User: The target is an avidin family protein from Bradyrhizobium.

Target sequence: MAWIGSWRNQFGSILRITDDANGRIEGSFETALEDSGFYGQTVQVTGFHRGNCIGFVAVGSSATGDRVVSYTGLLRHGKMETAWFVVADQALSAASEGEPARLKPLNWWRAVTTNVDTFERI

Starting nanobody sequence: QVQLVESGGALVQPGGSLRLSCAASGFTFSEAYMSWYRQAPGKEREWVAAIRSGGGRTSYEDSVKGRFTISRDDARNTVYLQMNSLKPEDTAVYYCAREENRDWSTKIYWGQGTQVTVSS

This is the structural model for those sequences.
């Protein structure tokens, strides 16, 4: 059960892997970022692993719009080093005085973003 | 605290050029994704250009491609927007932005803006 357990990224967000049988990954993700539109949600993740390699995806909907995120990662020195890509069709605009923020469509170049996360087992 | 201070906005004639600057502080600039937005009167703020860390990839909104160039100087913590072949449609307040991608979300930190006016 090399992957089962709780993993914390550099922001304190938690990935819980509950099943790694037969090369599969099942689990959930909870962001610790209080200013995220996903704060307070438990988002399901599903994917696969082979050897020290892991990949999983999740979907989410919030006031900041719909999105799909994919993680590809590698276990090295007891840490899960990952890169992720998120695609989102819309983004929340900055609010102005007297006007609420609203969802605005993104052109393709802005719809795809990426970053890296390091998860440590806890 | 993240601070972004734009400068260089002015009144110019159609066909003219301007260079905008944005001085940044309060974060590790060399690792940051930086962008420019603009907002014309009565319109929503729109993305114009972006540059990734490390002298990295640039991207542009279609209406400014070939005319605008985003660049950065990591030693001076400054991002630039060179604007050539300016048109009246480019008239707007231009905002420097730092975009932070964390846990599937983008948080945008804004500067105060600098006015660009293109008119005869």
């Amino acid at each position: 059960m090399a992957w089962i357990g709780s993993w914390r990224n550099q922001f304190g967000s938690i990935l819980r892997i509950t099943d790694d049988a037969n090369g599969r990954i099942e689990g959930s993700f909870e962001t610790a970022l209080e200013d995220s539109g996903f704060y307070g949600q438990t988002v399901q993740v599903t994917g696969f692993h082979r050897g020290n390699c892991i990949g999983f995806v999740a979907v989410g909907s919030s006031a900041t719009g719909d999105r799909v995120v994919s993680y590809t990662g590698l276990l090295r020195h007891g840490k899960m080093e990952t890169a992720w890509f998120v695609v989102a069709d819309q983004a929340l605009s900055a609010a102005s005085e007297g006007e609420p923020a609203r969802l605005k469509p993104l052109n393709w170049w802005r719809a795809v973003t990426t970053n890296v996360d390091t998860f440590e087992r806890i | 605290q993240v601070q972004l201070v734009e400068s260089g906005g002015a009144l110019v004639q159609p066909g003219g050029s301007l260079r905008l600057s944005c001085a940044a502080s309060g974060f590790t600039f060399s690792e940051a994704y930086m962008s420019w937005y603009r907002q014309a009167p009565g319109k929503e703020r729109e993305w114009v250009a972006a540059i990734r860390s490390g002298g990295g990839r640039t991207s542009y909104e279609d209406s400014v491609k070939g005319r605008f160039t985003i660049s950065r100087d990591d030693a001076r913590n400054t991002v630039y927007l060179q604007m050539n072949s300016l048109k009246p449609e480019d008239t707007a307040v231009y905002y420097c932005a730092r975009e932070e991608n964390r846990d599937w979300s983008t948080k945008i930190y804004w500067g105060q803006g600098t006015q660009v006016t293109v008119s005869s």

Every structure and every effect on binding here is a computational prediction, not a measurement.

Is the binder's R57S mutant expected to keep, gain or lose binding?

Advisor: It is predicted to gain a great deal. The starting nanobody has no reliable placement on the target, whereas the mutant settles into one, with S57 in CDR2 hydrogen bonding to target W109. That bond may help, though it need not explain the whole gain. R57S becomes the running best.

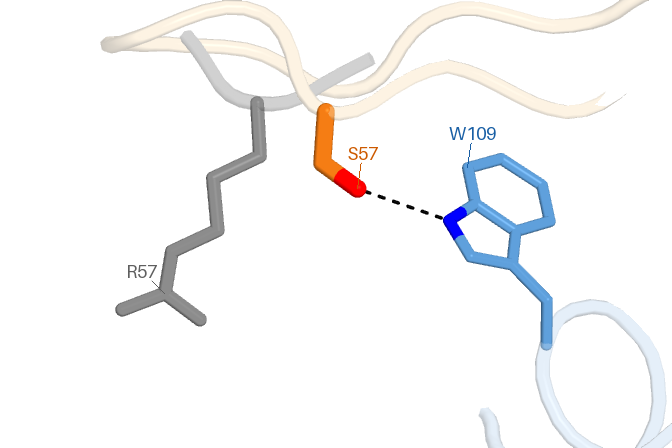
R57S beside target W109, with the old side chain in gray, the new one in orange and the target in blue. In every panel, a dashed line is a polar contact in that particular model; the text counts only contacts that most of the models share.

User: Does R52W/N101S/D103I/K107N make it bind better?

Advisor: No, predicted binding is far worse, and the placement becomes uncertain. In the running best, binder R52 hydrogen bonds to the backbone of target W109 and V112, and binder D103 to target N9, S13 and T31. Hydrophobic replacements probably cannot reproduce those bonds, but none of the four mutations can be singled out.

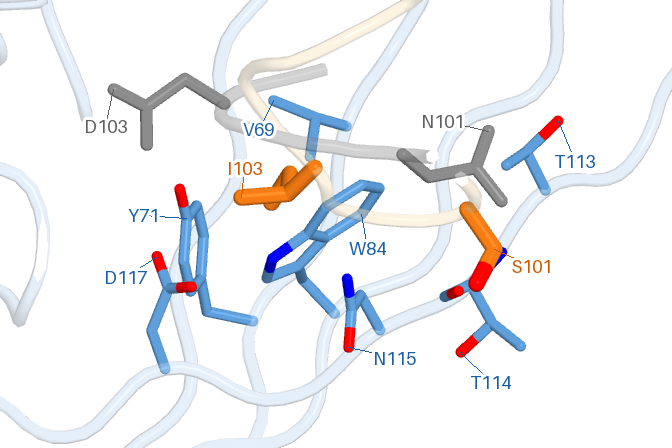
D103I and N101S laid onto the earlier pose, near target W84, T113, N115 and D117.

User: Imagine the running best with only S59H changed. How would its affinity compare?

Advisor: Its predicted affinity is lower. Binder position 59 in CDR2 still rests against target W109, and framework W47 joins it. However, the hydrogen bonds from binder R52 to target V112 and from binder S57 to target W109 disappear, suggesting that the larger ring disturbs its neighbors.

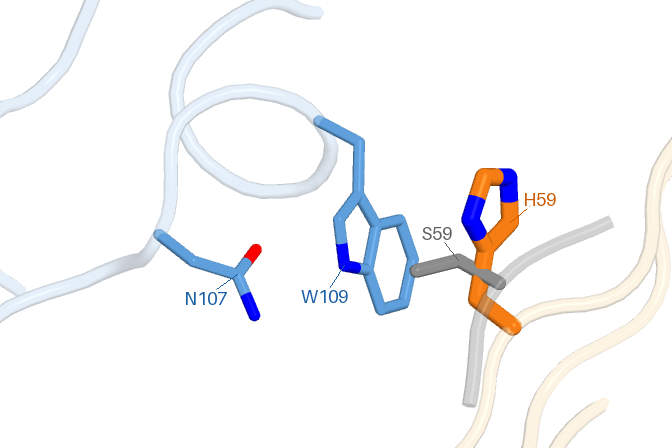
S59H with target N107 and W109.

User: Would Y33A/T58V/S59T/R102Y lose grip on the target?

Advisor: Yes, its modelled grip loosens sharply, leaving no dependable pose. Binder Y33, S59 and, marginally, T58 touch target W109 in the running best, while binder R102 lies against target F11 and L33 and pairs with D35. Tyrosine cannot form that salt bridge, which is one possible cause among several.

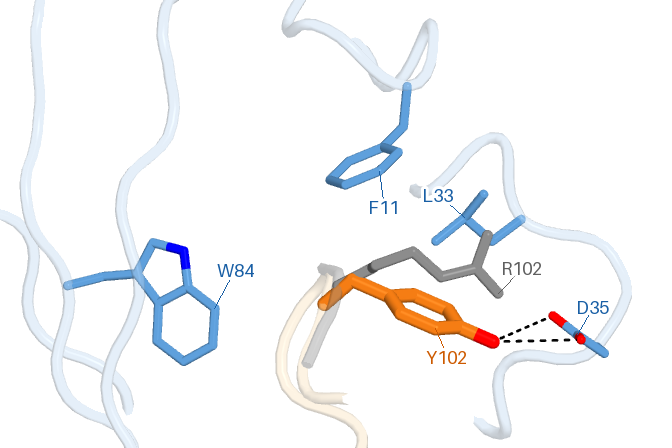
Binder R102Y with target F11, L33, D35 and W84.

User: Should I expect Y33L/S57V/R102Y/D103F to keep, gain or lose binding?

Advisor: Expect a large loss, with no clear docking position. Valine lacks the hydroxyl that binder S57 offers target W109, and the two aromatics remove the charge of binder R102 and the hydrogen bonding group of binder D103. Giving up so many polar contacts together may be too costly.

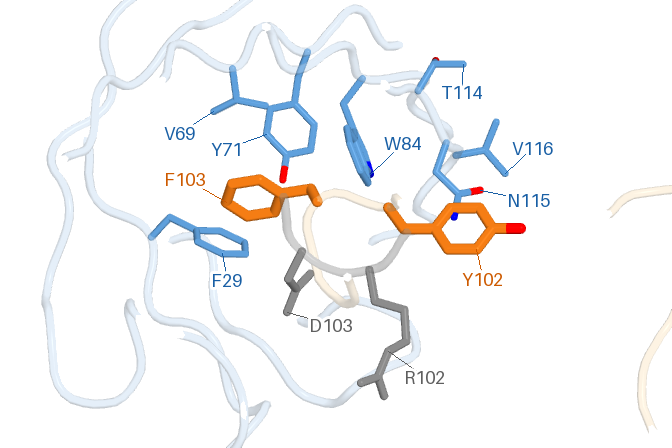
D103F and R102Y laid onto the earlier pose, near target F29, V69, Y71 and W84.

User: Does Y33S alone improve binding?

Advisor: No, predicted binding stays about the same. Binder Y33 in CDR1 leans on target W109, while serine makes no lasting contact, so that ring appears dispensable. The mutation is not carried forward.

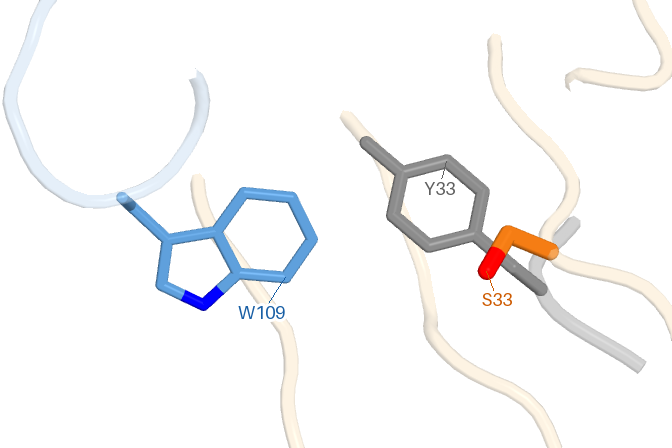
Y33S beside target W109.

User: How would affinity compare if the only change were S57F?

Advisor: It is computed to be much lower, and the binder no longer docks convincingly. Phenylalanine cannot make serine's hydrogen bond to target W109, and its rigid ring may be hard to fit beside the tryptophan.

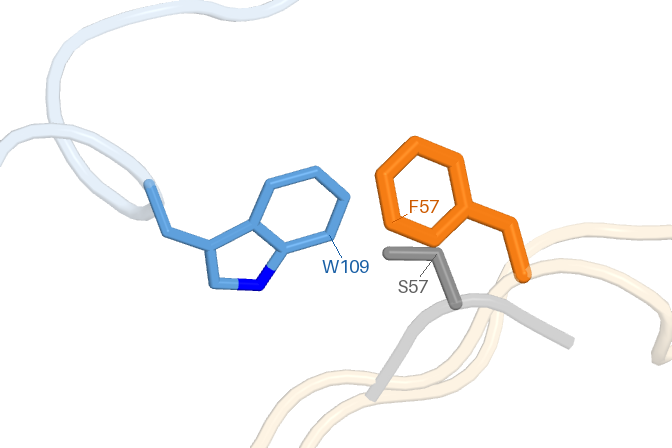
S57F beside target W109.

User: Would A50M/I51L/D103T/W104Y loosen the grip?

Advisor: Yes, the predicted grip is far weaker, with no settled pose. In the running best, W104 in CDR3 nestles among target F29, V43, A58, V69 and Y71 and hydrogen bonds to Y71. Tyrosine may fill this largely hydrophobic pocket less well. But the mutant also alters the polar contacts of binder D103 and two CDR2 residues by target W109, so the cause is unresolved.

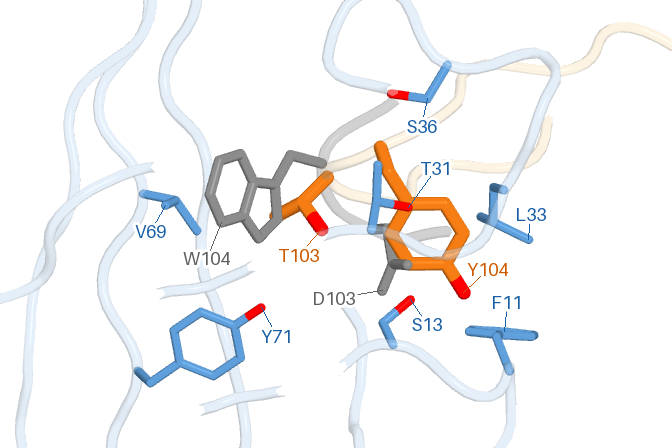
W104Y and D103T laid onto the earlier pose, near target S13, T31, V69 and Y71.

User: Is E31S/S57R/N101H/I108T likely to keep, gain or lose binding?

Advisor: It is predicted to keep it, and the running best stays. Binder positions 31 and 108 make no steady contact before or after. Like asparagine, binder H101 sits against target T113 and bonds through its backbone to N115, while binder W104 adds contact with target V86. The restored R57 only grazes target W109, so serine's hydrogen bond is not essential here. The contacts do not explain why arginine is now tolerated.

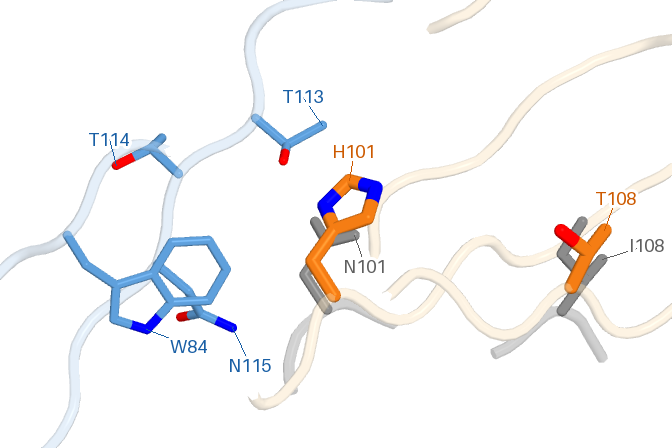
N101H and I108T with target W84, T113, T114 and N115.

User: Does K107T make it bind better?

Advisor: No, computed binding is about level. Either residue at this CDR3 position only brushes target D35. A new contact between binder S105 and target S36 brings no evident benefit, and K107 stays.

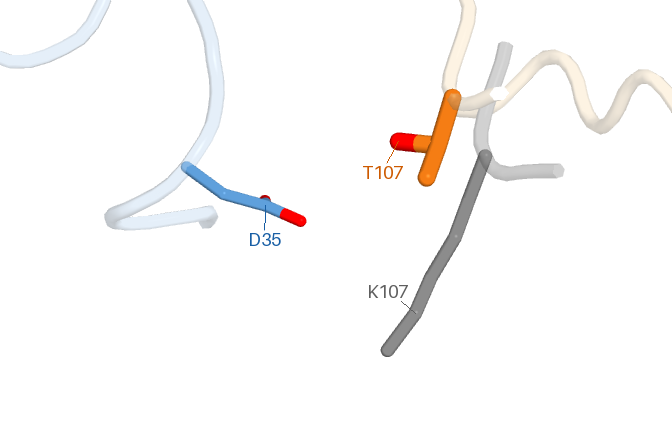
K107T beside target D35.

User: Suppose only A50Q differs from the running best. What happens to affinity?

Advisor: It is expected to fall. The small methyl of binder A50 fits against target W109, whereas glutamine finds no stable contact. Binder Y33 and R52 also stop packing on W109, and S57 loses its bond to it, so the longer side chain seems to unsettle the whole cluster. A new salt bridge from binder E99 to target R110 does not make up for it.

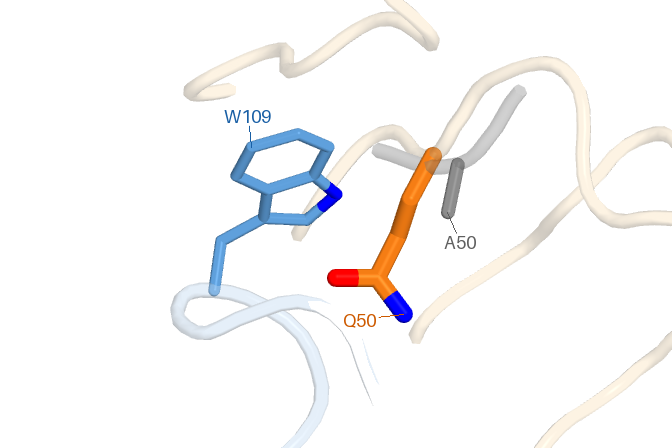
A50Q beside target W109.

User: If R52Y/T58S/N101D/D103Y were made, would it lose grip?

Advisor: Yes, a severe loss is predicted, and no trustworthy pose emerges. Binder R52 and D103 again give up their hydrogen bonding side chains, this time for bulky rings, and position 101 gains a charge near target T113 and N115. Any of the four mutations could contribute.

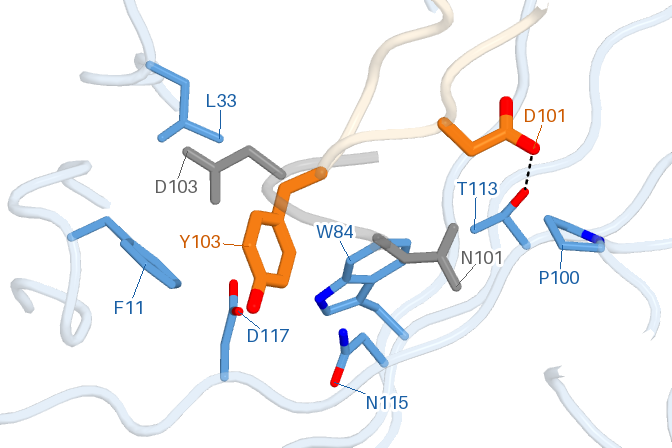
D103Y and N101D with target F11, L33, T113, N115 and D117.

User: What is expected of S53G/E100D/N101H/S105D: binding kept, gained or lost?

Advisor: A gain is expected, and all four mutations enter the running best. Binder S105 in CDR3 hardly reaches target S36, but D105 forms a salt bridge with target R67, hydrogen bonds to T64 and the backbone of G37, and packs against T64. A carboxylate suits this mix of positive charge and hydrogen bond donors. Binder positions 53 and 100 stay out of steady contact and H101 preserves the old contacts, so S105D is the likeliest contributor, though this mutant does not isolate it.

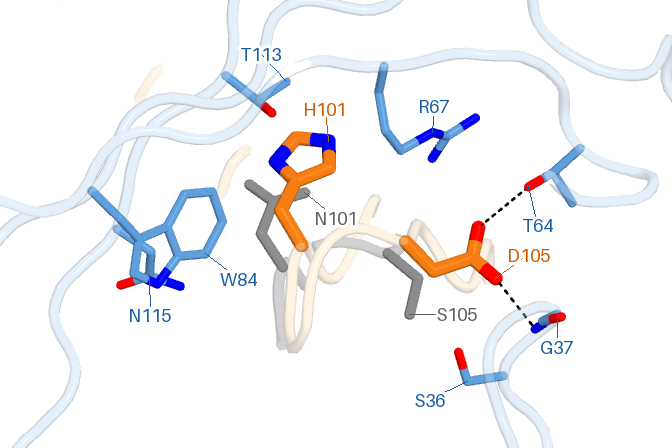
N101H and S105D with target G37, T64, R67, T113 and N115.

User: Does S57G/S59A/R102I/D103N improve binding?

Advisor: No, modelled binding is far worse. Binder A59 still touches target W109, and binder I102 still lies on target F11 and L33, but the salt bridge to D35 is gone. Binder G57 loses the bond to target W109. Binder N103 keeps its bonds to target S13 and T31, yet loses the one to N9 and its packing on F29 and T31. The remaining packing apparently cannot offset these combined losses.

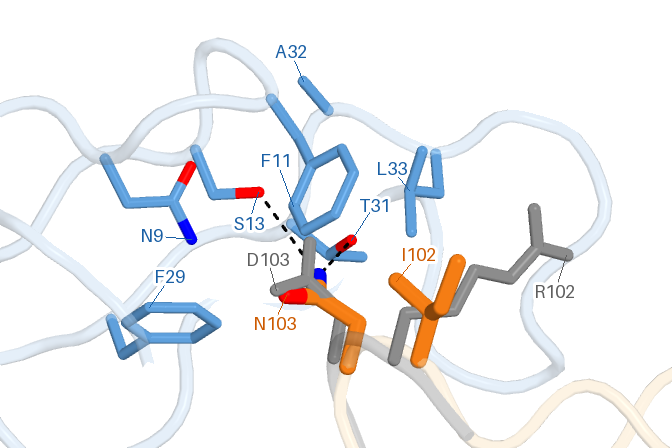
D103N and R102I with target N9, F11, S13, F29, T31 and L33.

User: Picture the running best with just Y33D. How does its affinity compare?

Advisor: Predicted affinity is higher, and Y33D is carried forward. The tyrosine's contact with target W109 disappears and aspartate makes no steady one, so the contacts do not explain the gain. Serine here was neutral in an earlier background, which hints that charge matters, perhaps through longer-range attraction to target R110.

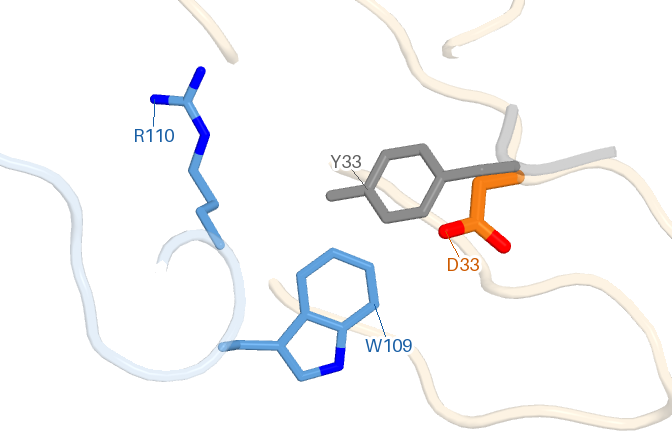
Y33D with target W109 and R110.

User: Would D105S lose grip on the target?

Advisor: Yes, its computed grip loosens, so D105 stays. Serine only skims target S36 and R67, giving up the salt bridge and the bonds to G37 and T64. Binder W104 also trades packing on target F38 for Y71. This single reversal supports the idea that aspartate contributes to the earlier gain.

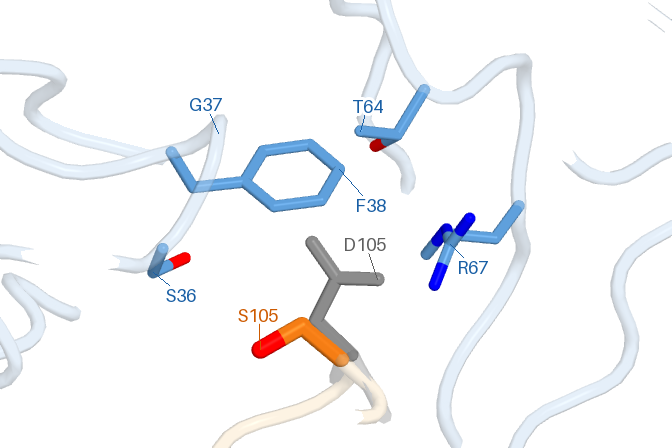
D105S with target S36, G37, F38, T64 and R67.

User: Is R52L expected to keep, gain or lose binding?

Advisor: It is expected to lose a great deal and is not kept. Binder R52 lies against target W109 and bonds to the backbone of W109 and V112, whereas leucine holds no contact. Binder S57 also loses its bond to W109, and a new salt bridge from binder E99 to target R110 does not compensate. Arginine's reach and hydrogen bond donors both seem to matter.

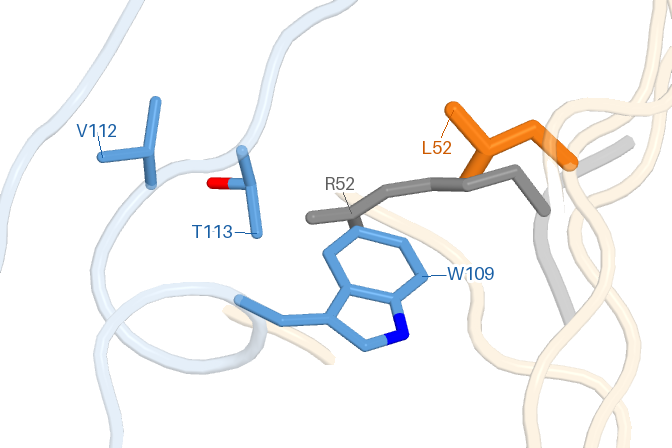
R52L with target W109, V112 and T113.

User: Which design is best overall?

Advisor: The one carrying Y33D/S53G/R57S/E100D/N101H/S105D. It is predicted to bind far better than the starting nanobody, with a confidently modelled interface.

Final sequence: QVQLVESGGALVQPGGSLRLSCAASGFTFSEADMSWYRQAPGKEREWVAAIRGGGGSTSYEDSVKGRFTISRDDARNTVYLQMNSLKPEDTAVYYCAREDHRDWDTKIYWGQGTQVTVSS

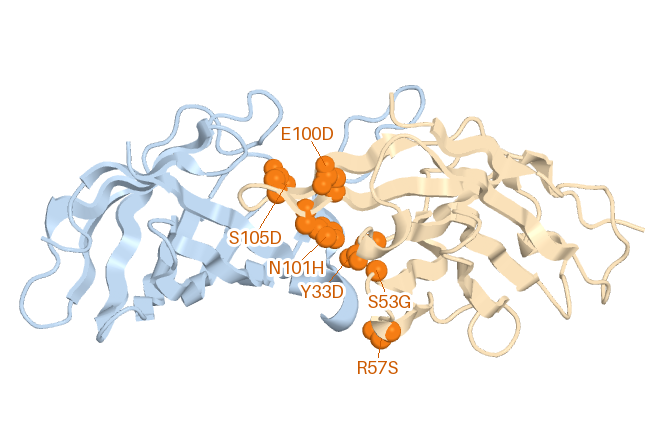
The final complex, with the target in pale blue, the binder in pale orange and the side chains that differ from the start as orange spheres.

User: What does this target want from a binder?

Advisor: The predictions favor a CDR3 that surrounds a large aromatic with charged residues. Binder W104 fills the pocket of target F29, F38, V43, A58 and V69, binder D105 pairs with target R67, binder R102 and K107 pair with target D35, and binder D103 bonds to target N9, S13 and T31. Support is most direct for D105, since positions 102 to 104 change only in combined mutants. Position 101 accepts asparagine or histidine, and 107 accepts threonine.

Around target W109, they favor a CDR2 with arginine at 52, alanine at 50 and serines at 57 and 59, plus aspartate at 33 in CDR1. In the framework, binder Y37 and W47 meet target R110 and binder E44 pairs with target R102 and K104, though no mutant tests these.

They disfavor leucine at binder position 52, crowding target W109 with glutamine at 50, phenylalanine at 57 or histidine at 59, and combinations that strip the charges from binder R102 and D103.